Scientist: The target is a protein-tyrosine-phosphatase from Actinomycetes: MTVVTFVCRTNSGKSQMAAAVLRGLAVDGVRVHSAGTEPGDALNGLAVDALAERGYSVEGESPKPLTPELIDASDIVVFLGSEAEADLPEDVASERWVIVEPSSVGVDGAKRMALVLDHIEARVRRLSASLSA

The starting design is a 69-residue minibinder: MLEELKKMFEKMPKEVKEVLKTLVKEYLELKDEKFKETIVKLISKQPKLSKEEAEKMIEVIIEEIKKEQ

The two are predicted to dock like this:
Amino acid sequence: MTVVTFVCRTNSGKSQMAAAVLRGLAVDGVRVHSAGTEPGDALNGLAVDALAERGYSVEGESPKPLTPELIDASDIVVFLGSEAEADLPEDVASERWVIVEPSSVGVDGAKRMALVLDHIEARVRRLSASLSA
Amino acid sequence: MLEELKKMFEKMPKEVKEVLKTLVKEYLELKDEKFKETIVKLISKQPKLSKEEAEKMIEVIIEEIKKEQ
């Protein structure tokens, strides 16, 4: 059993999307969580819409804090973006993914979220392949 | 054709060039062909590039990345 925890600042968008994608791949022996270093009040509606359009589920999800208990339960912590930081034990592996921010090129709304999700899917596909090896 | 694409890329706003370079660097690292198609679509929405021209633009951007190394 490998426990993967995706972390961003608010746990309302990017980390929720990454978790939903990896859950949707249904990799044997993998458990998926997500959390925020500064949890928001609700999931990002555009992120929820983008996930639903591709058949991913966030049923039962809400923004939640990255707790010491969750860190201790994790084998791998993946940070999305530069805003989230946490102290991790030496036995917890970590990665940091810098996800594209399309707003700087005039891409916004649903199109922005679709591009962000495309990038997250590519990173999750590579991660899932390494988990199956 | 490549010289025209090089001029087009050079004239893009700095923020646009940096996003495209970031995406192409990600493609090179991940070797994910589905993600390459995302980049092709994004470039094709720049004024009036065909799919083929957008794919060639990716090659132009790869060469620019190599110059930075």

How does it sit?

Colleague: Its second and third helices do most of the touching. Binder Val16, Val19 and Leu23 lie against target Val105 and Val100, while Glu26, Leu30, Phe35 and their neighbours meet the target helix running through Asp118 to Arg126. All structures and outcomes here are computed, not measured.

Scientist: The first design has E15S and L30Q. Binder Glu15 grazes target Ser104 and Val105, and Leu30 rests on Ala122, Arg123 and Arg126. Is affinity expected to increase?

Colleague: No, a large decrease is expected, and no reliable pose emerges. A polar amide may suit Leu30's packing site poorly, though the edits aren't separated.

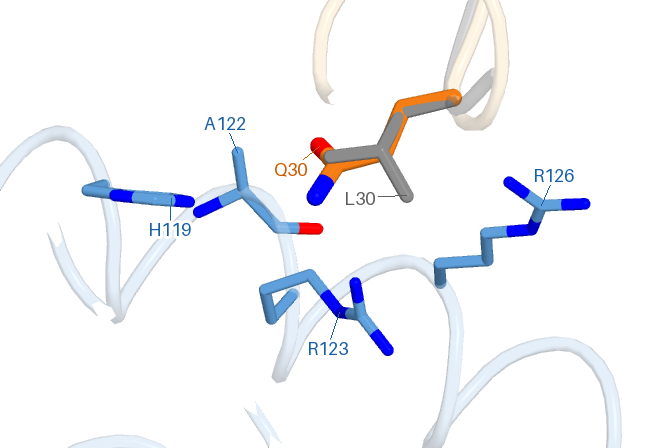
L30Q beside target His119, Ala122, Arg123 and Arg126, with the old side chain gray, the new one orange and target residues blue. In every panel, a dashed line is a polar contact in that particular model; the text goes by what most predictions agree on, which may be fewer bonds.

Scientist: Next are K34Q and T38P. Binder Lys34 leans on target Arg125 despite their like charges, and Thr38 touches and hydrogen-bonds to Asp118. Should I expect a boost in binding?

Colleague: No, expect a steep decline, with the binder's placement uncertain. Proline lacks the hydroxyl and could disrupt the third helix, but K34Q may contribute.

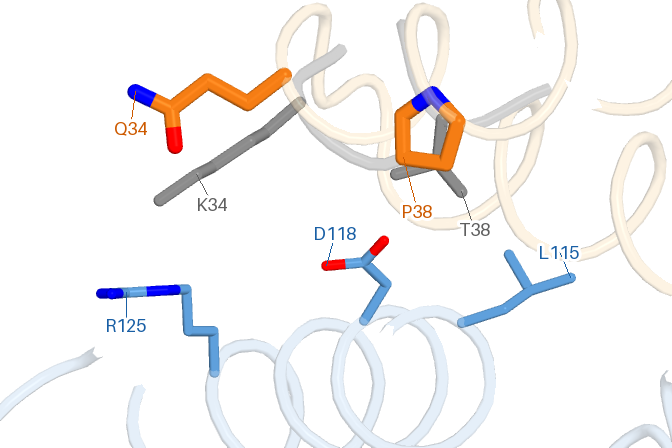
T38P and K34Q with target Leu115, Asp118 and Arg125.

Scientist: With E15K and T38S, at those same positions by target Ser104 and Asp118, would the complex be more or less stable?

Colleague: More stable, by prediction, making this the best design so far. Binder Lys15 now rests on Ser104, and Ser38 keeps its contact and hydrogen bond with Asp118. Threonine's methyl seems dispensable, but either edit could supply the gain.

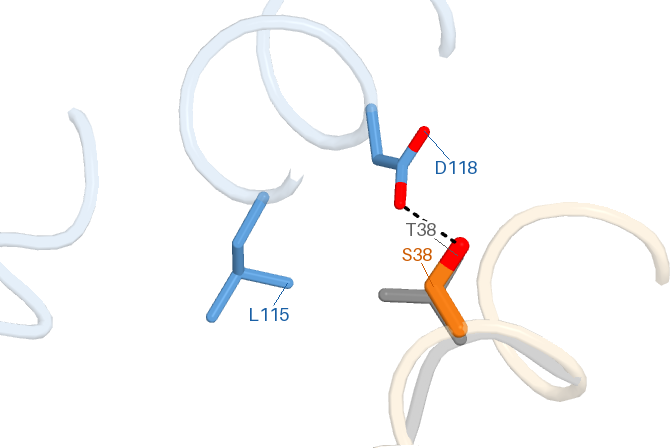
T38S with target Leu115 and Asp118.

Scientist: Binder Val19 touches target Val105. Does V19F undermine what the best design so far does well?

Colleague: No, it is predicted to build on it, and is carried forward. Phe19 reaches target Val100, Pro102 and Leu115 as well as Val105, probably filling a hydrophobic patch too wide for valine. Binder Lys15 slips off Ser104, and Lys45 no longer sits near the like charge of target Lys111.

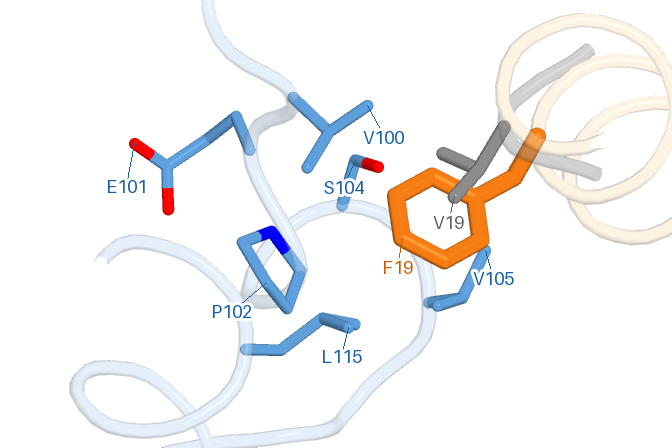
V19F with target Val100, Glu101, Pro102, Ser104, Val105 and Leu115.

Scientist: Binder Leu23 touches target Val100. Glu29 now lies against Arg126, with a salt bridge and a backbone hydrogen bond. Would ordering L23I with E29K give me a better binder?

Colleague: No, a predicted equivalent, so neither is kept. Binder Ile23 holds Val100, and both it and Leu42 meet target Leu115. Lys29 retains the backbone bond but brings positive charge near Arg123. The effects may be small, or may cancel.

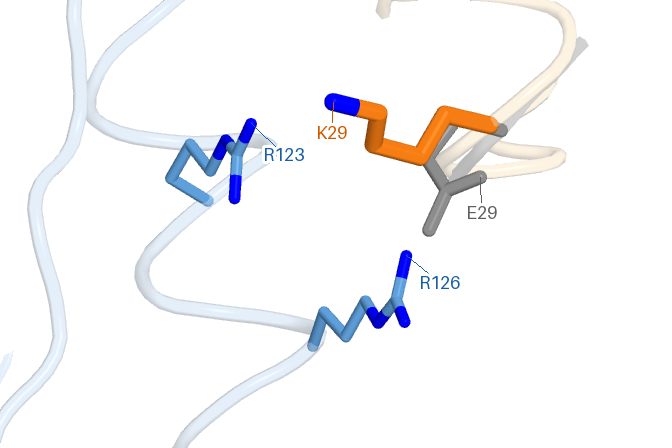
E29K with target Arg123 and Arg126.

Scientist: E29L changes that Arg126 partner, and D32I replaces a binder loop residue that touches target Ala122 and salt-bridges Arg125. Is this version better than the best design so far?

Colleague: No, it is modelled as far poorer. Leu29 keeps the backbone bond and Ile32 still touches Ala122, but the salt bridges vanish and binder Lys34 leaves Arg125. Since the previous design tolerates losing Glu29, I suspect Asp32's charge matters more.

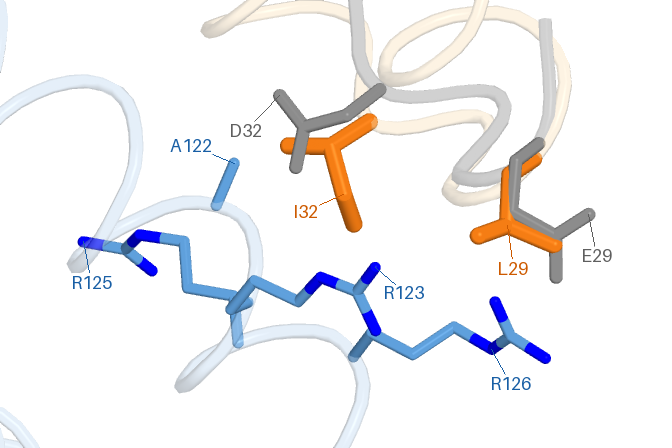
D32I and E29L with target Ala122, Arg123, Arg125 and Arg126.

Scientist: Binder Glu26 rests on and hydrogen-bonds to target His119, and salt-bridges Arg123. Is E26Y expected to increase affinity?

Colleague: No change is expected, and Glu26 stays. Tyr26 lies against target Val100 and His119 and hydrogen-bonds to Val98's backbone, while binder Glu29 takes over the bridge to Arg123. These contacts plausibly offset the losses.

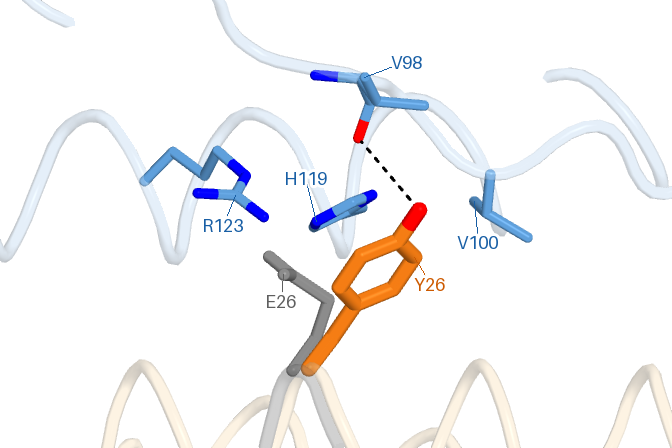
E26Y with target Val98, Val100, His119 and Arg123.

Scientist: F19E and S38E change the binder's ring on the hydrophobic patch and its hydroxyl at target Asp118. Should I expect stronger binding?

Colleague: No, expect a sharp decline. Glu19 hydrogen-bonds to the target backbone from Ser103 to Val105 but abandons Val100 and Leu115, and Glu38 puts negative charge beside Asp118. Lost hydrophobic cover and repulsion probably outweigh the new bonds, even with binder Val16, Leu20 and Thr22 gaining contacts.

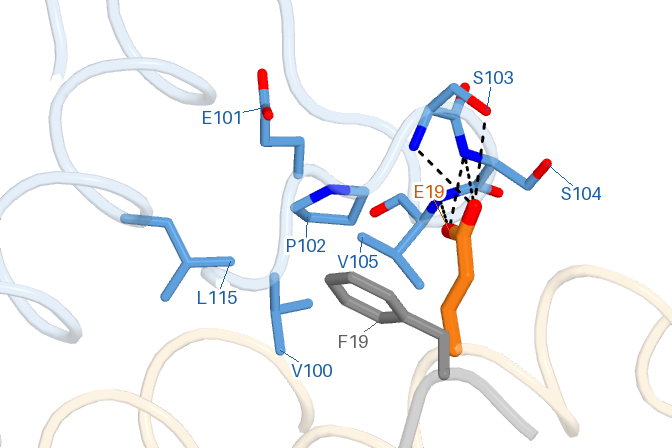
F19E with target Val100, Glu101, Pro102, Ser103, Ser104, Val105 and Leu115.

Scientist: Binder Phe35 lies across target Asp118, His119 and Ala122. With F35T, would the complex be more or less stable?

Colleague: Much less stable in the prediction, with no trustworthy pose. Threonine is presumably too small and polar to replace the ring along this helix.

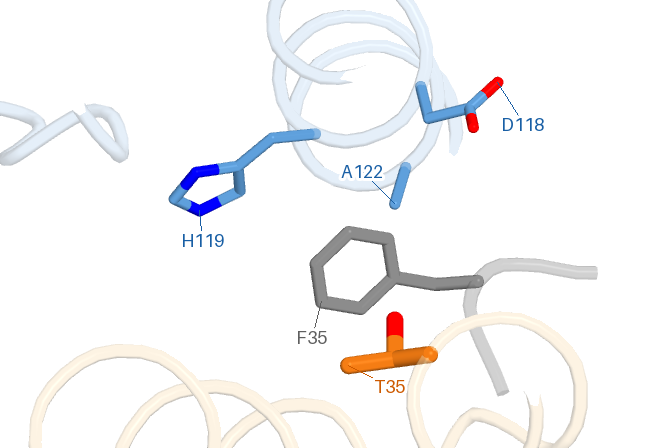
F35T with target Asp118, His119 and Ala122.

Scientist: Binder Lys15 only brushes target Ser104 and Val105, and Glu29 pairs with Arg126. Do K15R and E29S undermine the best design so far?

Colleague: No, the design is predicted to keep pace, without replacing it. Arg15 stays marginal, and Ser29 keeps only the backbone bond to Arg126. Again, the salt bridge there looks optional.

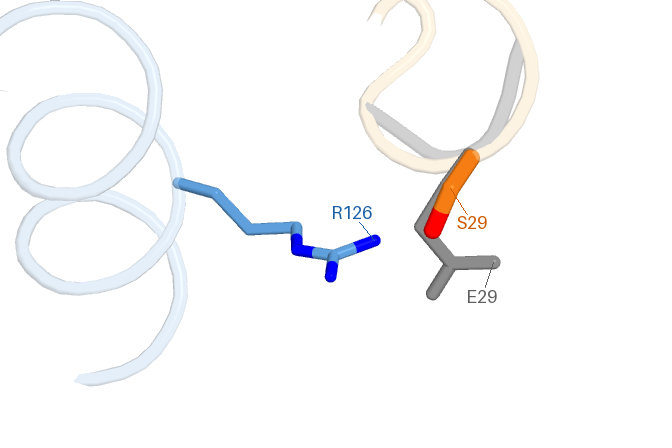
E29S with target Arg126.

Scientist: Would ordering L23Y, at the binder leucine touching target Val100, give me a better binder?

Colleague: No, a worse one is predicted. Tyr23 still touches Val100, but binder Phe19 loses Val100 and Leu115. The new ring probably crowds it.

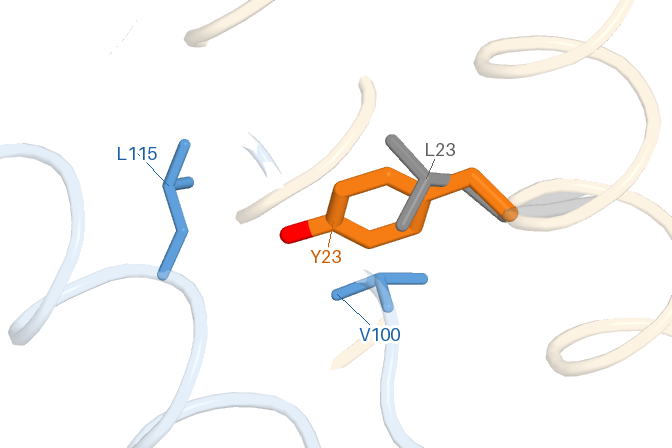
L23Y with target Val100 and Leu115.

Scientist: And L23F, at the same Val100 contact: is that version better than the best design so far?

Colleague: No, it is computed to be poorer. Binder Phe23 touches target Val100 and Leu115, but Phe19 loses Leu115. Both aromatics disturb Phe19, so bulk seems more to blame than tyrosine's hydroxyl.

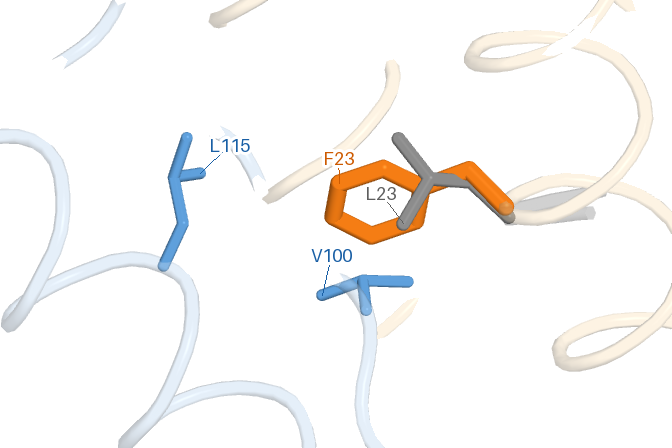
L23F with target Val100 and Leu115.

Scientist: E29Q changes the binder's partner for target Arg126, and P47A replaces a third-helix proline with no lasting target contact. Is affinity expected to increase?

Colleague: Yes, an increase is expected, and this becomes the best design so far. Gln29 keeps only the backbone bond, and Ala47 stays off the target, so the contacts don't explain it. Alanine might steady the helix, but neither edit is isolated.

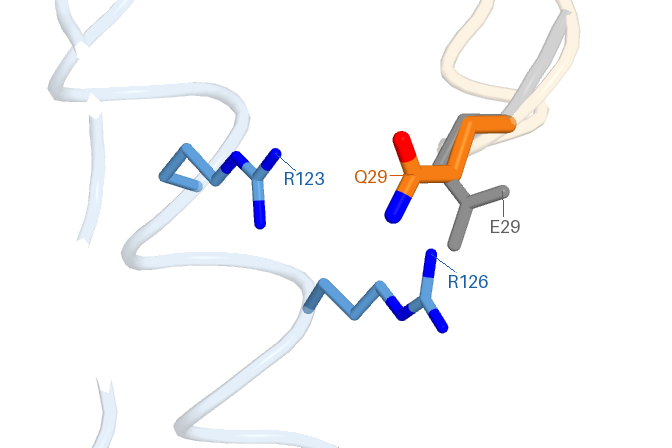
E29Q with target Arg123 and Arg126.

Scientist: E26D shortens the binder acid that meets target His119 and Arg123. Should I expect it to boost binding?

Colleague: No, expect a large decline. Yet Asp26 keeps the same interactions, while binder Thr22 gains target Val100 and Leu42 gains Leu115. The contacts leave this unexplained; aspartate's shorter reach or lower helix propensity may be responsible.

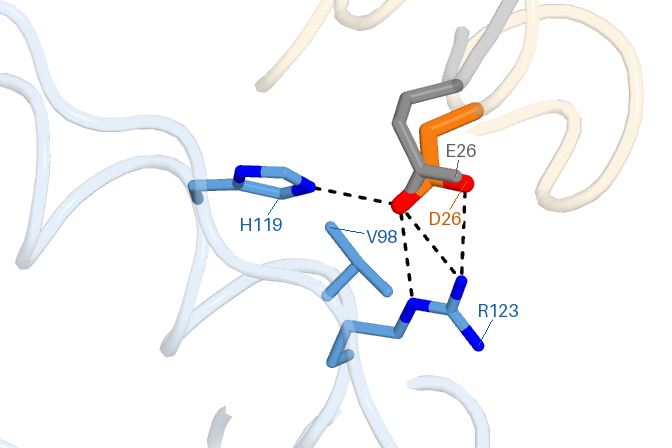
E26D with target Val98, His119 and Arg123.

Scientist: Binder Ala47 has no persistent target contact. Would A47L make the complex more or less stable?

Colleague: About equally stable, by prediction, so alanine stays. Leu47 also remains clear of the target, and its extra bulk apparently adds nothing.

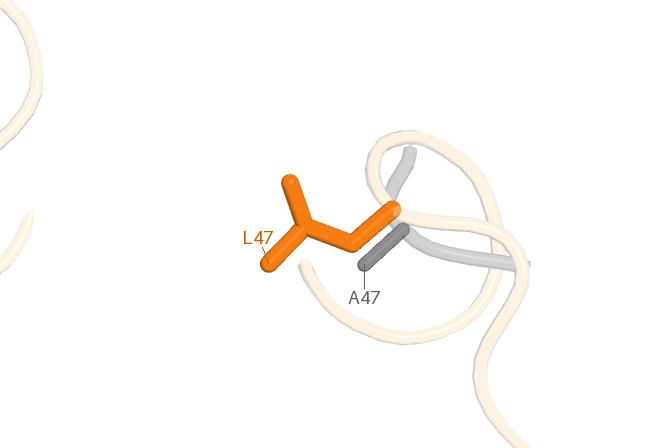
A47L, with no target residue close enough to draw.

Scientist: Binder Glu26 holds target His119 and Arg123, while Leu42 just grazes Leu115. Do E26Q and L42F undermine the best design so far?

Colleague: Yes, severely in the prediction, which finds no dependable pose. Glutamine may give up the salt bridge without tyrosine's compensating contacts, but this design cannot separate that from L42F.

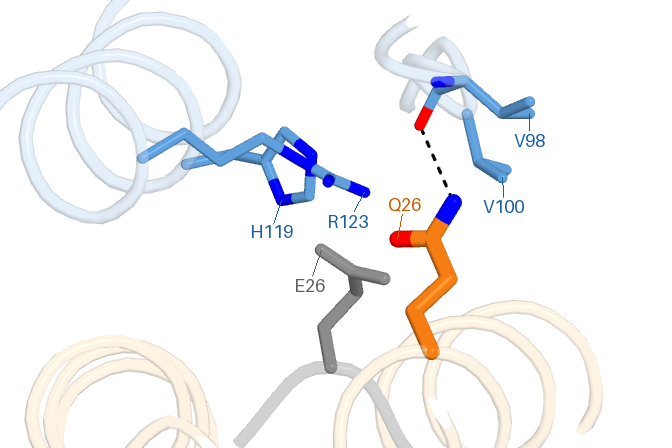
E26Q with target Val98, Val100, His119 and Arg123.

Scientist: Binder Phe19 covers target Val100, Pro102, Val105 and Leu115, the residue Leu42 grazes. Would ordering F19Y with L42F give me a better binder?

Colleague: No, an equivalent one is predicted, so neither is kept. Tyr19 gives up only Leu115, which Phe42 picks up, possibly an even trade. Phe42 being tolerated here points toward E26Q in the previous decline.

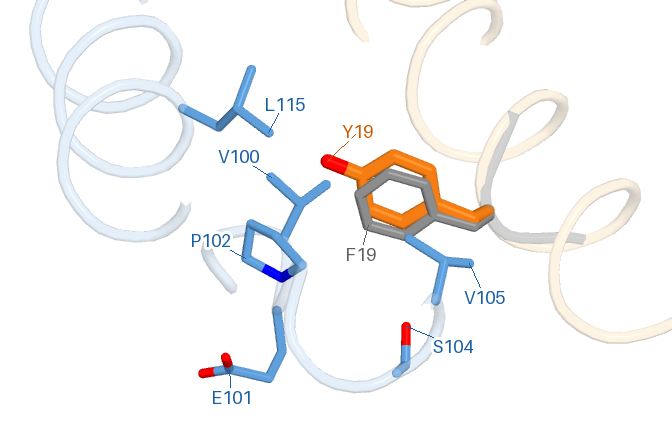
F19Y with target Val100, Glu101, Pro102, Ser104, Val105 and Leu115.

Scientist: Which design is best overall?

Colleague: The one carrying E15K, V19F, E29Q, T38S and P47A. It is predicted to bind far better than the start, with a confidently modelled interface. Its sequence is: MLEELKKMFEKMPKKVKEFLKTLVKEYLQLKDEKFKESIVKLISKQAKLSKEEAEKMIEVIIEEIKKEQ

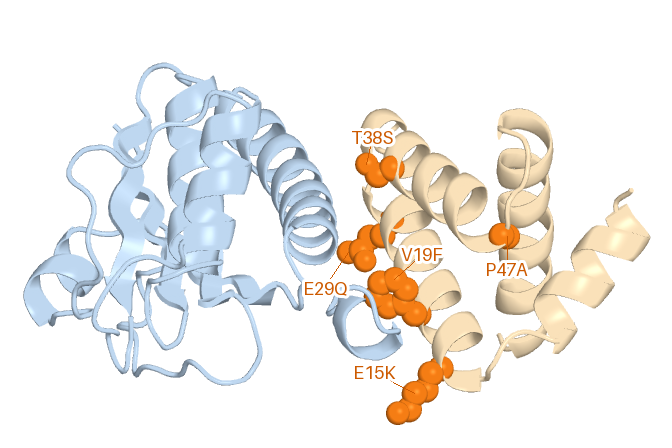
The final complex, with the target pale blue, the binder pale orange and side chains differing from the start as orange spheres.

Scientist: What does this target want from a binder?

Colleague: The predictions favor an aromatic ring at binder position 19, over target Val100, Pro102, Val105 and Leu115, flanked by Val16 and an aliphatic residue at 23. Along the target helix they favor Phe35 against Asp118, His119 and Ala122, and glutamate at 26 for His119 and Arg123, with tyrosine comparable in a design that still has Glu29.

Less certainly, because those edits come in pairs, they favor Leu30 on Ala122, Arg123 and Arg126, Asp32 for Arg125, and a small hydroxyl side chain at 38 for Asp118. Binder positions 15, 29 and 47 allow some variety.

They disfavor rings at 23, threonine at 35 and aspartate at 26. On paired evidence, also avoid glutamine at 26, acids at 19 or 38, and proline at 38.